# Mutating a nanobody against an SgcJ/EcaC family oxidoreductase

The target is a bacterial SgcJ/EcaC family oxidoreductase.

Target sequence: MPAHRPEECDQLLFKTIDTGDLDAALELYEPDAVFVVAPGQVVTGHAAIREVLRGMLAAGGVGNIEGVTSVVSTDGSVAFTRTKGSATHAGPDGKPVTVEFHSVEVVRKQPDGTWRIAIDDPSGMGLA

Starting nanobody, numbered sequentially along the chain: EVQLVESGGGLVQAGGSLRLSCVASGITLSSMMQAWYRQPPGNERDWVATILMDVTFYADSVKGRFTVSRDNAKNTLYLQMNSLEPEDTATYYCWDMLYQIWGQGTLVTVSS

A model of the two together, with the target as the first chain:
Amino acid sequence: MPAHRPEECDQLLFKTIDTGDLDAALELYEPDAVFVVAPGQVVTGHAAIREVLRGMLAAGGVGNIEGVTSVVSTDGSVAFTRTKGSATHAGPDGKPVTVEFHSVEVVRKQPDGTWRIAIDDPSGMGLA
Amino acid sequence: EVQLVESGGGLVQAGGSLRLSCVASGITLSSMMQAWYRQPPGNERDWVATILMDVTFYADSVKGRFTVSRDNAKNTLYLQMNSLEPEDTATYYCWDMLYQIWGQGTLVTVSS
Repeated sequence: MPAHRPEECDQLLFKTIDTGDLDAALELYEPDAVFVVAPGQVVTGHAAIREVLRGMLAAGGVGNIEGVTSVVSTDGSVAFTRTKGSATHAGPDGKPVTVEFHSVEVVRKQPDGTWRIAIDDPSGMGLA
Repeated sequence: EVQLVESGGGLVQAGGSLRLSCVASGITLSSMMQAWYRQPPGNERDWVATILMDVTFYADSVKGRFTVSRDNAKNTLYLQMNSLEPEDTATYYCWDMLYQIWGQGTLVTVSS
């Protein structure tokens, strides 16, 4: 399910992970996409990213999007998106915990006019 | 107050094992992302391991010897360190993504 606007990359990503369609979720990433796994550390490529996505699904999904905004380059070829979301996870003693998060993704326009994620930073460059 | 507190460091012989703990207070560790870093004496802080949801990633220098895990019931992140080498001597720090905070560190010294 391809993205036709920068923001759809994040919207479809959340949807495909929550429905367990990890093949569709991976197609939203460029083959050589970079995923930030800690300050200063990344993993690269679909094999590594599939493991991240599998872990998100196993933990009950990534949560809900509350909003996505984008800033697009002047030639329309590259953008970054900011996603505000929330997730509910099992906390201490099994009590649910809801947290808010902000992620940033760099997305690129593909030759067929669709958009894919080139860089995924779930920490959002430290934005609250 | 939001804090991460590491413990379990100490002096250990080469080939030995230690388990480090990182207890969170003032927050609940989410299933999102936490990491361990280490700072060898006189050097920069280096990444050691990440747990993202339940998926783990390791620096090449510790693969197969170190294991990161999280116990949500105890609000604690762990680093199991086996087959320790003198090069593992460092102050070890935990880090949490959501709050962008670091612990104060726990010193591990590996003697030959």

All structures and binding effects here are computational predictions, with no experimental measurements behind them.

## The CDR loops and the target's strands

Round 1 makes L98W in the binder's CDR3, and computed binding goes down. The leucine rests against target V99, whereas the tryptophan variant cannot be placed reliably on the target. The indole may be too bulky here. The starting design remains the parent sequence.

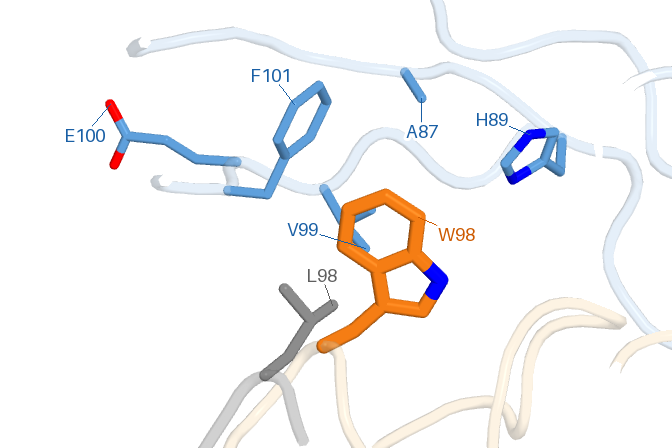
L98W near target H89, V99 and F101, with the old side chain in gray, the new one in orange and target residues in blue. Throughout, dashed lines are the polar contacts of just the one model drawn; some don't hold up in repeat predictions, and the text doesn't count them.

In round 2, T50L in CDR2 lowers predicted affinity. Binder T50 lies against target V37 and hydrogen-bonds to its backbone. Leucine has no hydroxyl to make that bond, a plausible cause, although the mutant's placement is too uncertain to confirm it.

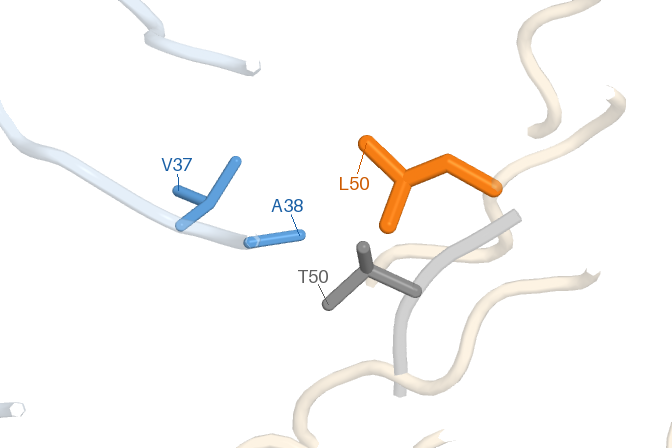
T50L beside target V37 and A38.

Round 3 combines T28N in CDR1 with F57I in CDR2, and the modelled interaction gets weaker. In the parent, T28 meets target P92 and V97, while F57 covers target V37, V43 and V52. Both mutations could reduce nonpolar contact, but no dependable binding geometry emerges and their effects cannot be separated.

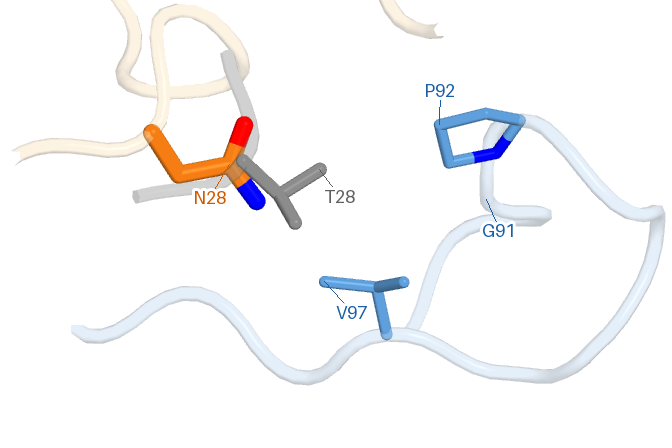
T28N near target G91, P92 and V97.

With V55M in round 4, predicted affinity is lower. This CDR2 position touches target E51 as either residue, but the nanobody shifts and its M53 loses target A59. The longer side chain may be hard to fit against this helix.

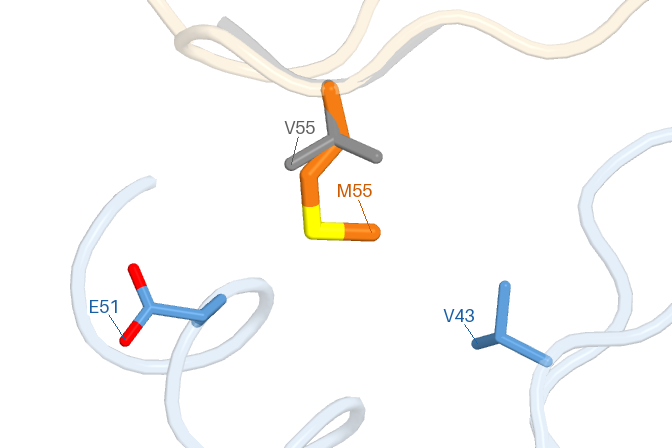
V55M near target V43 and E51, with the old binder laid onto the new pose.

Round 5 tries W95A at the base of CDR3, and computed binding goes down. The tryptophan lies against target P39, while alanine makes no lasting contact. Binder Y37 also loses target A38 and its hydrogen bond to the P39 backbone, and gains elsewhere do not compensate. The aromatic pair seems to hold this loop together.

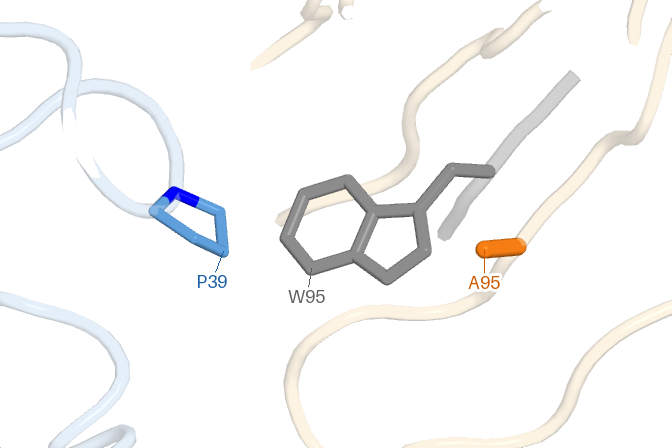
W95A beside target P39.

## CDR1 and its neighbours

T28D, in round 6, leaves predicted affinity about the same. Aspartate keeps target P92 but gives up V97, and binder W102 picks up target A128. The position appears to tolerate a charge, but the parent sequence stays as it is.

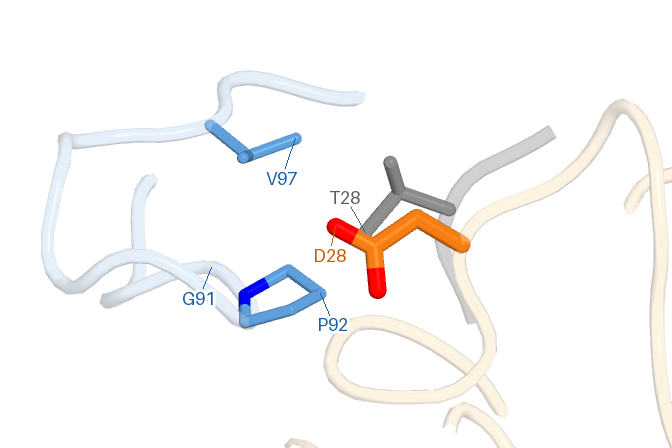
T28D near target G91, P92 and V97.

Round 7 pairs S31K with L52K, and the modelled interaction weakens. Binder S31 sits against target H89, and L52, in CDR2, against target F35 and V52. Burying a lysine on that hydrophobic patch would be costly, but the mutant has no trustworthy placement and either lysine could be responsible.

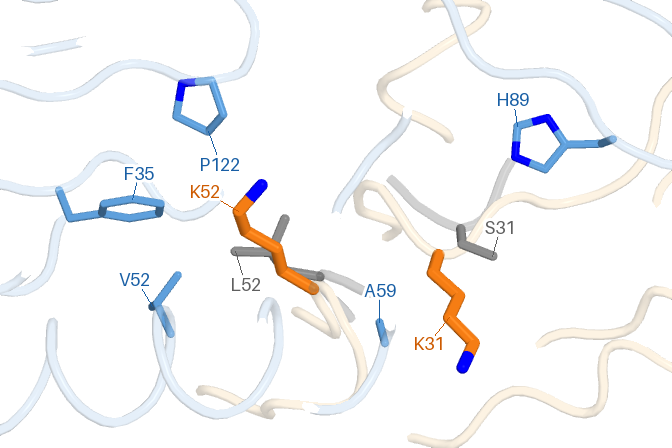
L52K and S31K near target F35, V52 and H89.

In round 8, L98Q raises computed binding. Glutamine contacts target V99 just as leucine does, so the contacts do not explain the gain. Perhaps this site is partly exposed and suits a slim side chain with a polar tip. L98Q enters the parent sequence.

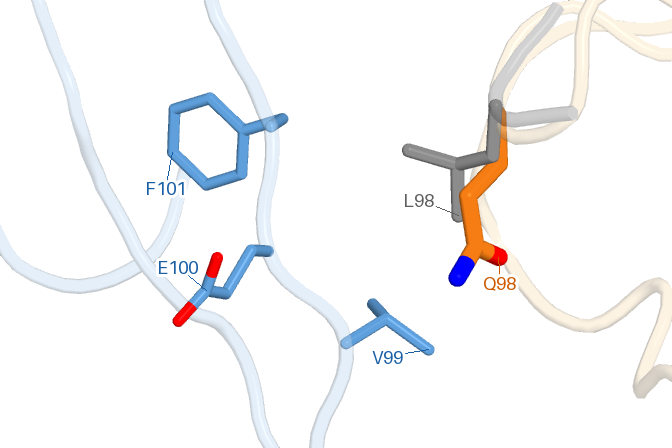
L98Q beside target V99, E100 and F101.

Round 9 tests M32L in CDR1, and predicted affinity is essentially unchanged. Both side chains rest on target F101, which seems to accept either aliphatic partner. The parent keeps methionine.

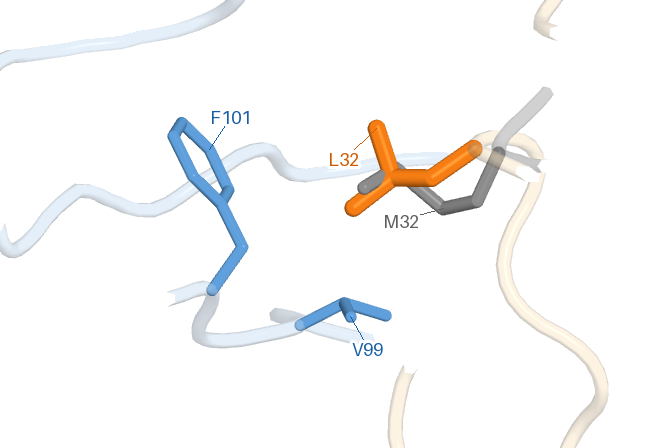
M32L near target V99 and F101.

S30W and S31G come together in round 10, and computed binding holds about level. Both serines only graze target H89. The tryptophan spreads over target H89, A90 and G91, while the glycine stays marginal. Although other contacts also form, binder M32, L52 and M53 lose target F101, V52 and G55, respectively. Gains and losses may cancel, and neither mutation is kept.

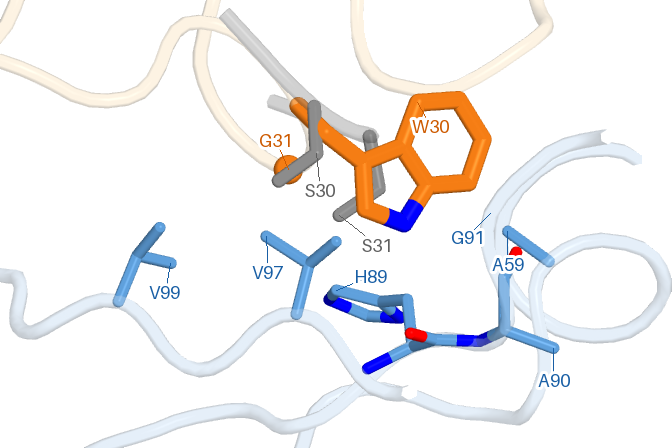
S30W and S31G near target H89, A90 and G91.

Round 11 makes M33R, and the modelled interaction gets much weaker. Arginine keeps methionine's contact with target V37, reaches target P122 and hydrogen-bonds to target S123. The added contacts do not account for the drop. One possibility is that a single hydrogen bond cannot repay burying a charge in largely nonpolar surroundings.

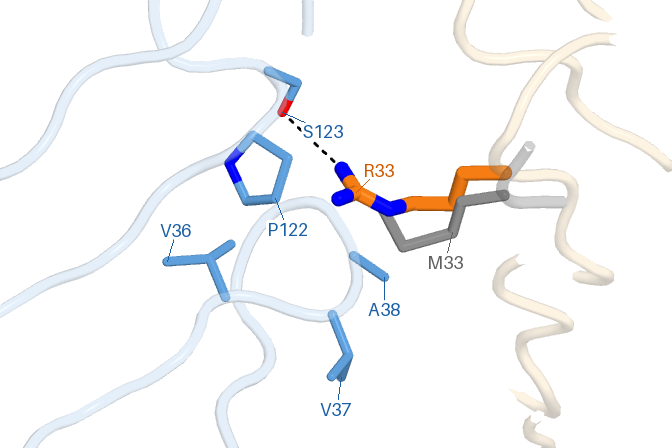
M33R near target V37, P122 and S123.

## CDR2 and the target's helix

For S30Y with F57Y in round 12, predicted affinity is lower. Binder Y30 contacts target H89 and V99, where serine only brushes H89, and Y57 retains phenylalanine's partners, target V37, V43 and V52. No lost contact explains the result. A hydroxyl among valines may be unfavorable, but neither tyrosine is tested alone.

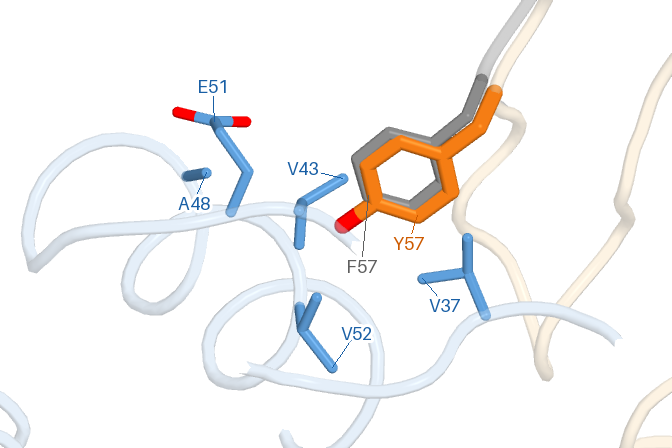
F57Y near target V37, V43 and V52.

In round 13, T50A sends computed binding down. Alanine cannot hydrogen-bond through its side chain to the target V37 backbone, and only skims target V37 and A38. Binder Y37, L52 and M53 also lose contacts. Since a larger and a smaller nonpolar residue both fare worse, threonine's hydroxyl and compact shape probably matter.

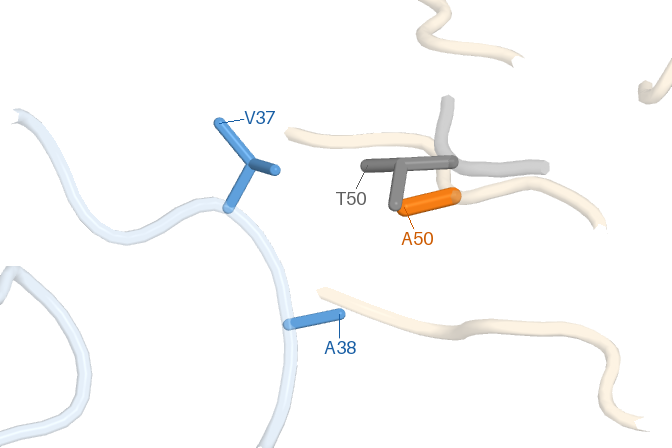
T50A beside target V37 and A38.

Round 14 combines L29Y with V55A, and the modelled interaction gets stronger. Binder L29 has no stable contact, and tyrosine only just reaches target P92. At position 55, valine's contact with target E51 gives way to light touches on E51, V52 and G55. Binder D54 gains target A58, and binder F57 gains target E51. A smaller residue may let CDR2 settle against the helix, consistent with V55M, though the credit cannot be divided. Both mutations join the parent sequence.

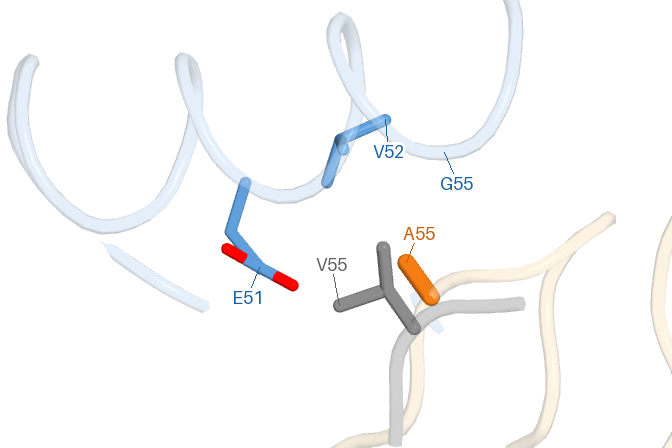
V55A near target E51, V52 and G55.

With M53G in round 15, predicted affinity is higher. The methionine lies on target M56 and A59, while glycine only brushes target G55 and A59. Binder M32 now takes over M56 and A59, and binder L52 gains target G55, although L52 loses target F35 and binder D54 loses target A58. Removing the side chain seems to make room for its neighbours. M53G is carried forward alongside L29Y, V55A and L98Q.

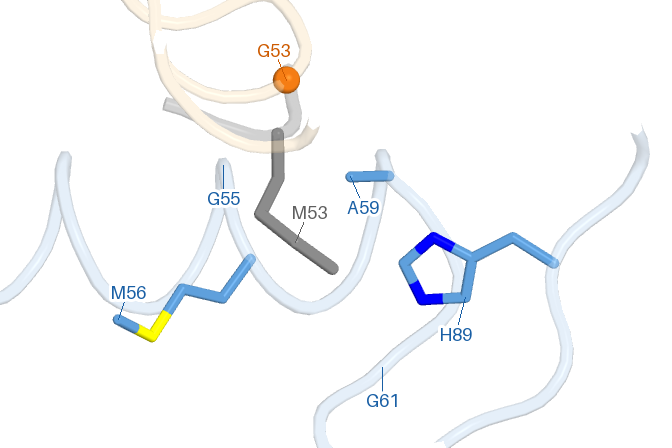
M53G near target G55, M56 and A59.

## Binder position 57 and the target's valine patch

Round 16 pairs F57H with the reversion Q98L, and computed binding falls sharply. Binder F57 covers target V37, V43, E51 and V52, but histidine holds none of them. Position 98 moves from target V99 to H89 as the nanobody shifts. Binder T50 loses its hold on target V37, and binder D54 its salt bridge with target R54. Round 8 already disfavors leucine at 98, and a smaller, more polar ring at 57 probably adds to the damage.

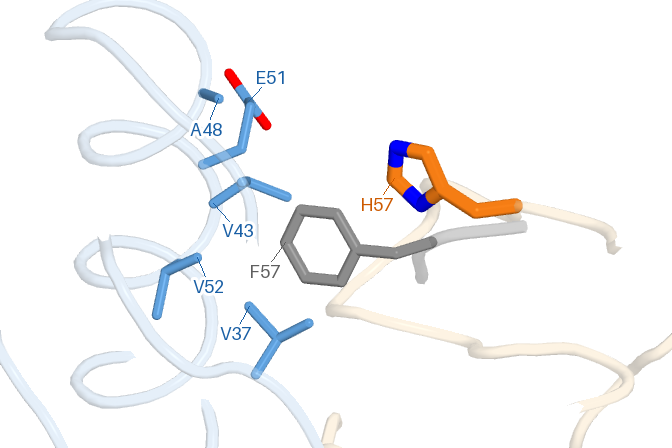
F57H near target V37, V43, E51 and V52.

F57Y with M97I, in round 17, gives much lower predicted affinity. Tyrosine keeps only target V43. Binder M97 contacts target F101, P122 and S123, whereas isoleucine meets target V37 and P122. The nanobody repositions, forming new CDR3 contacts but losing the T50 hydrogen bond and M32's contact with target F101. Tyrosine kept the valines in round 12, so the branched isoleucine may contribute, though the parent differs too.

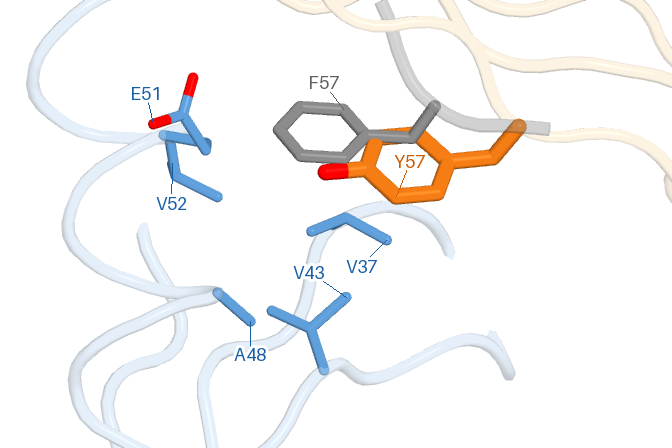
F57Y near target V37, V43, E51 and V52.

In round 18, A55S and F57V weaken the modelled interaction. Where alanine only grazes the helix, serine hydrogen-bonds to target R54 and the backbone of target E51. Valine keeps just V43 of phenylalanine's target partners, and binder Q100 trades its hydrogen bond to target G126 for contact with M125. The new polar bonds apparently cannot make up for the lost coverage.

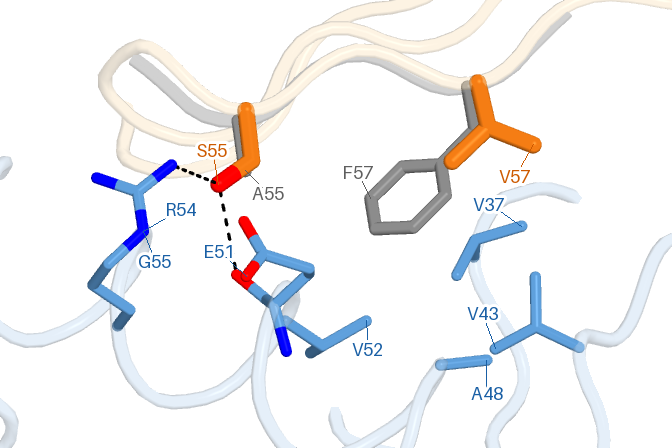
F57V and A55S near target V43, E51, V52 and R54.

Round 19 combines S30G with F57V, and computed binding goes down. Glycine gives up serine's faint contacts around target H89, and valine again reaches only target V43. Binder M32 loses target F101, and binder Q100 loses its hydrogen bonds to the target S123 and G126 backbone. The same shrunken footprint in both F57V variants points to the missing ring, without isolating it.

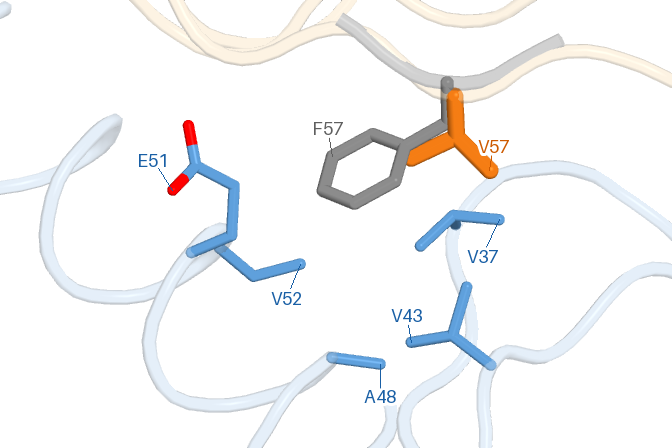
F57V near target V37, V43, E51 and V52.

## What the target wants

The best design is the parent from round 15, carrying L29Y, M53G, V55A and L98Q. Its predicted affinity is much higher than the starting nanobody's, and its interface is modelled with confidence.

Final sequence: EVQLVESGGGLVQAGGSLRLSCVASGITYSSMMQAWYRQPPGNERDWVATILGDATFYADSVKGRFTVSRDNAKNTLYLQMNSLEPEDTATYYCWDMQYQIWGQGTLVTVSS

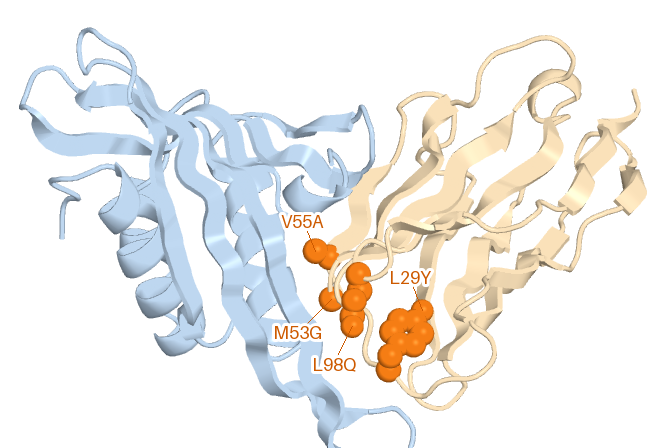
The final complex, with the target in pale blue, the binder in pale orange and side chains that differ from the start as orange spheres.

The predictions favor a binder anchored around target V37 to P39. Binder T50 supplies a hydroxyl to the V37 backbone, M33 gives V37 an uncharged partner, and the aromatic Y37 and W95 meet P39. Phenylalanine looks best at binder position 57, over target V37, V43 and V52. Every variant replacing it fares worse, though each carries a second mutation.

Along the target helix, the models favor a hydrophobic L52 with small neighbours: glycine at 53 and probably alanine at 55. Binder D54 pairs with target R54. Target F101 accepts methionine or leucine at binder position 32 and also meets binder M97. Glutamine is preferred at binder position 98, beside target V99, and binder Q100 bonds to the target backbone at S123 and G126. Binder positions 28 and 30 appear more forgiving.

The predictions argue against arginine at binder position 33, long or bulky replacements at 55 and 98, nonpolar substitutes for T50, removal of the W95 ring and, less certainly, lysine at 52. Extra contacts alone are no assurance of higher predicted affinity on this largely nonpolar surface.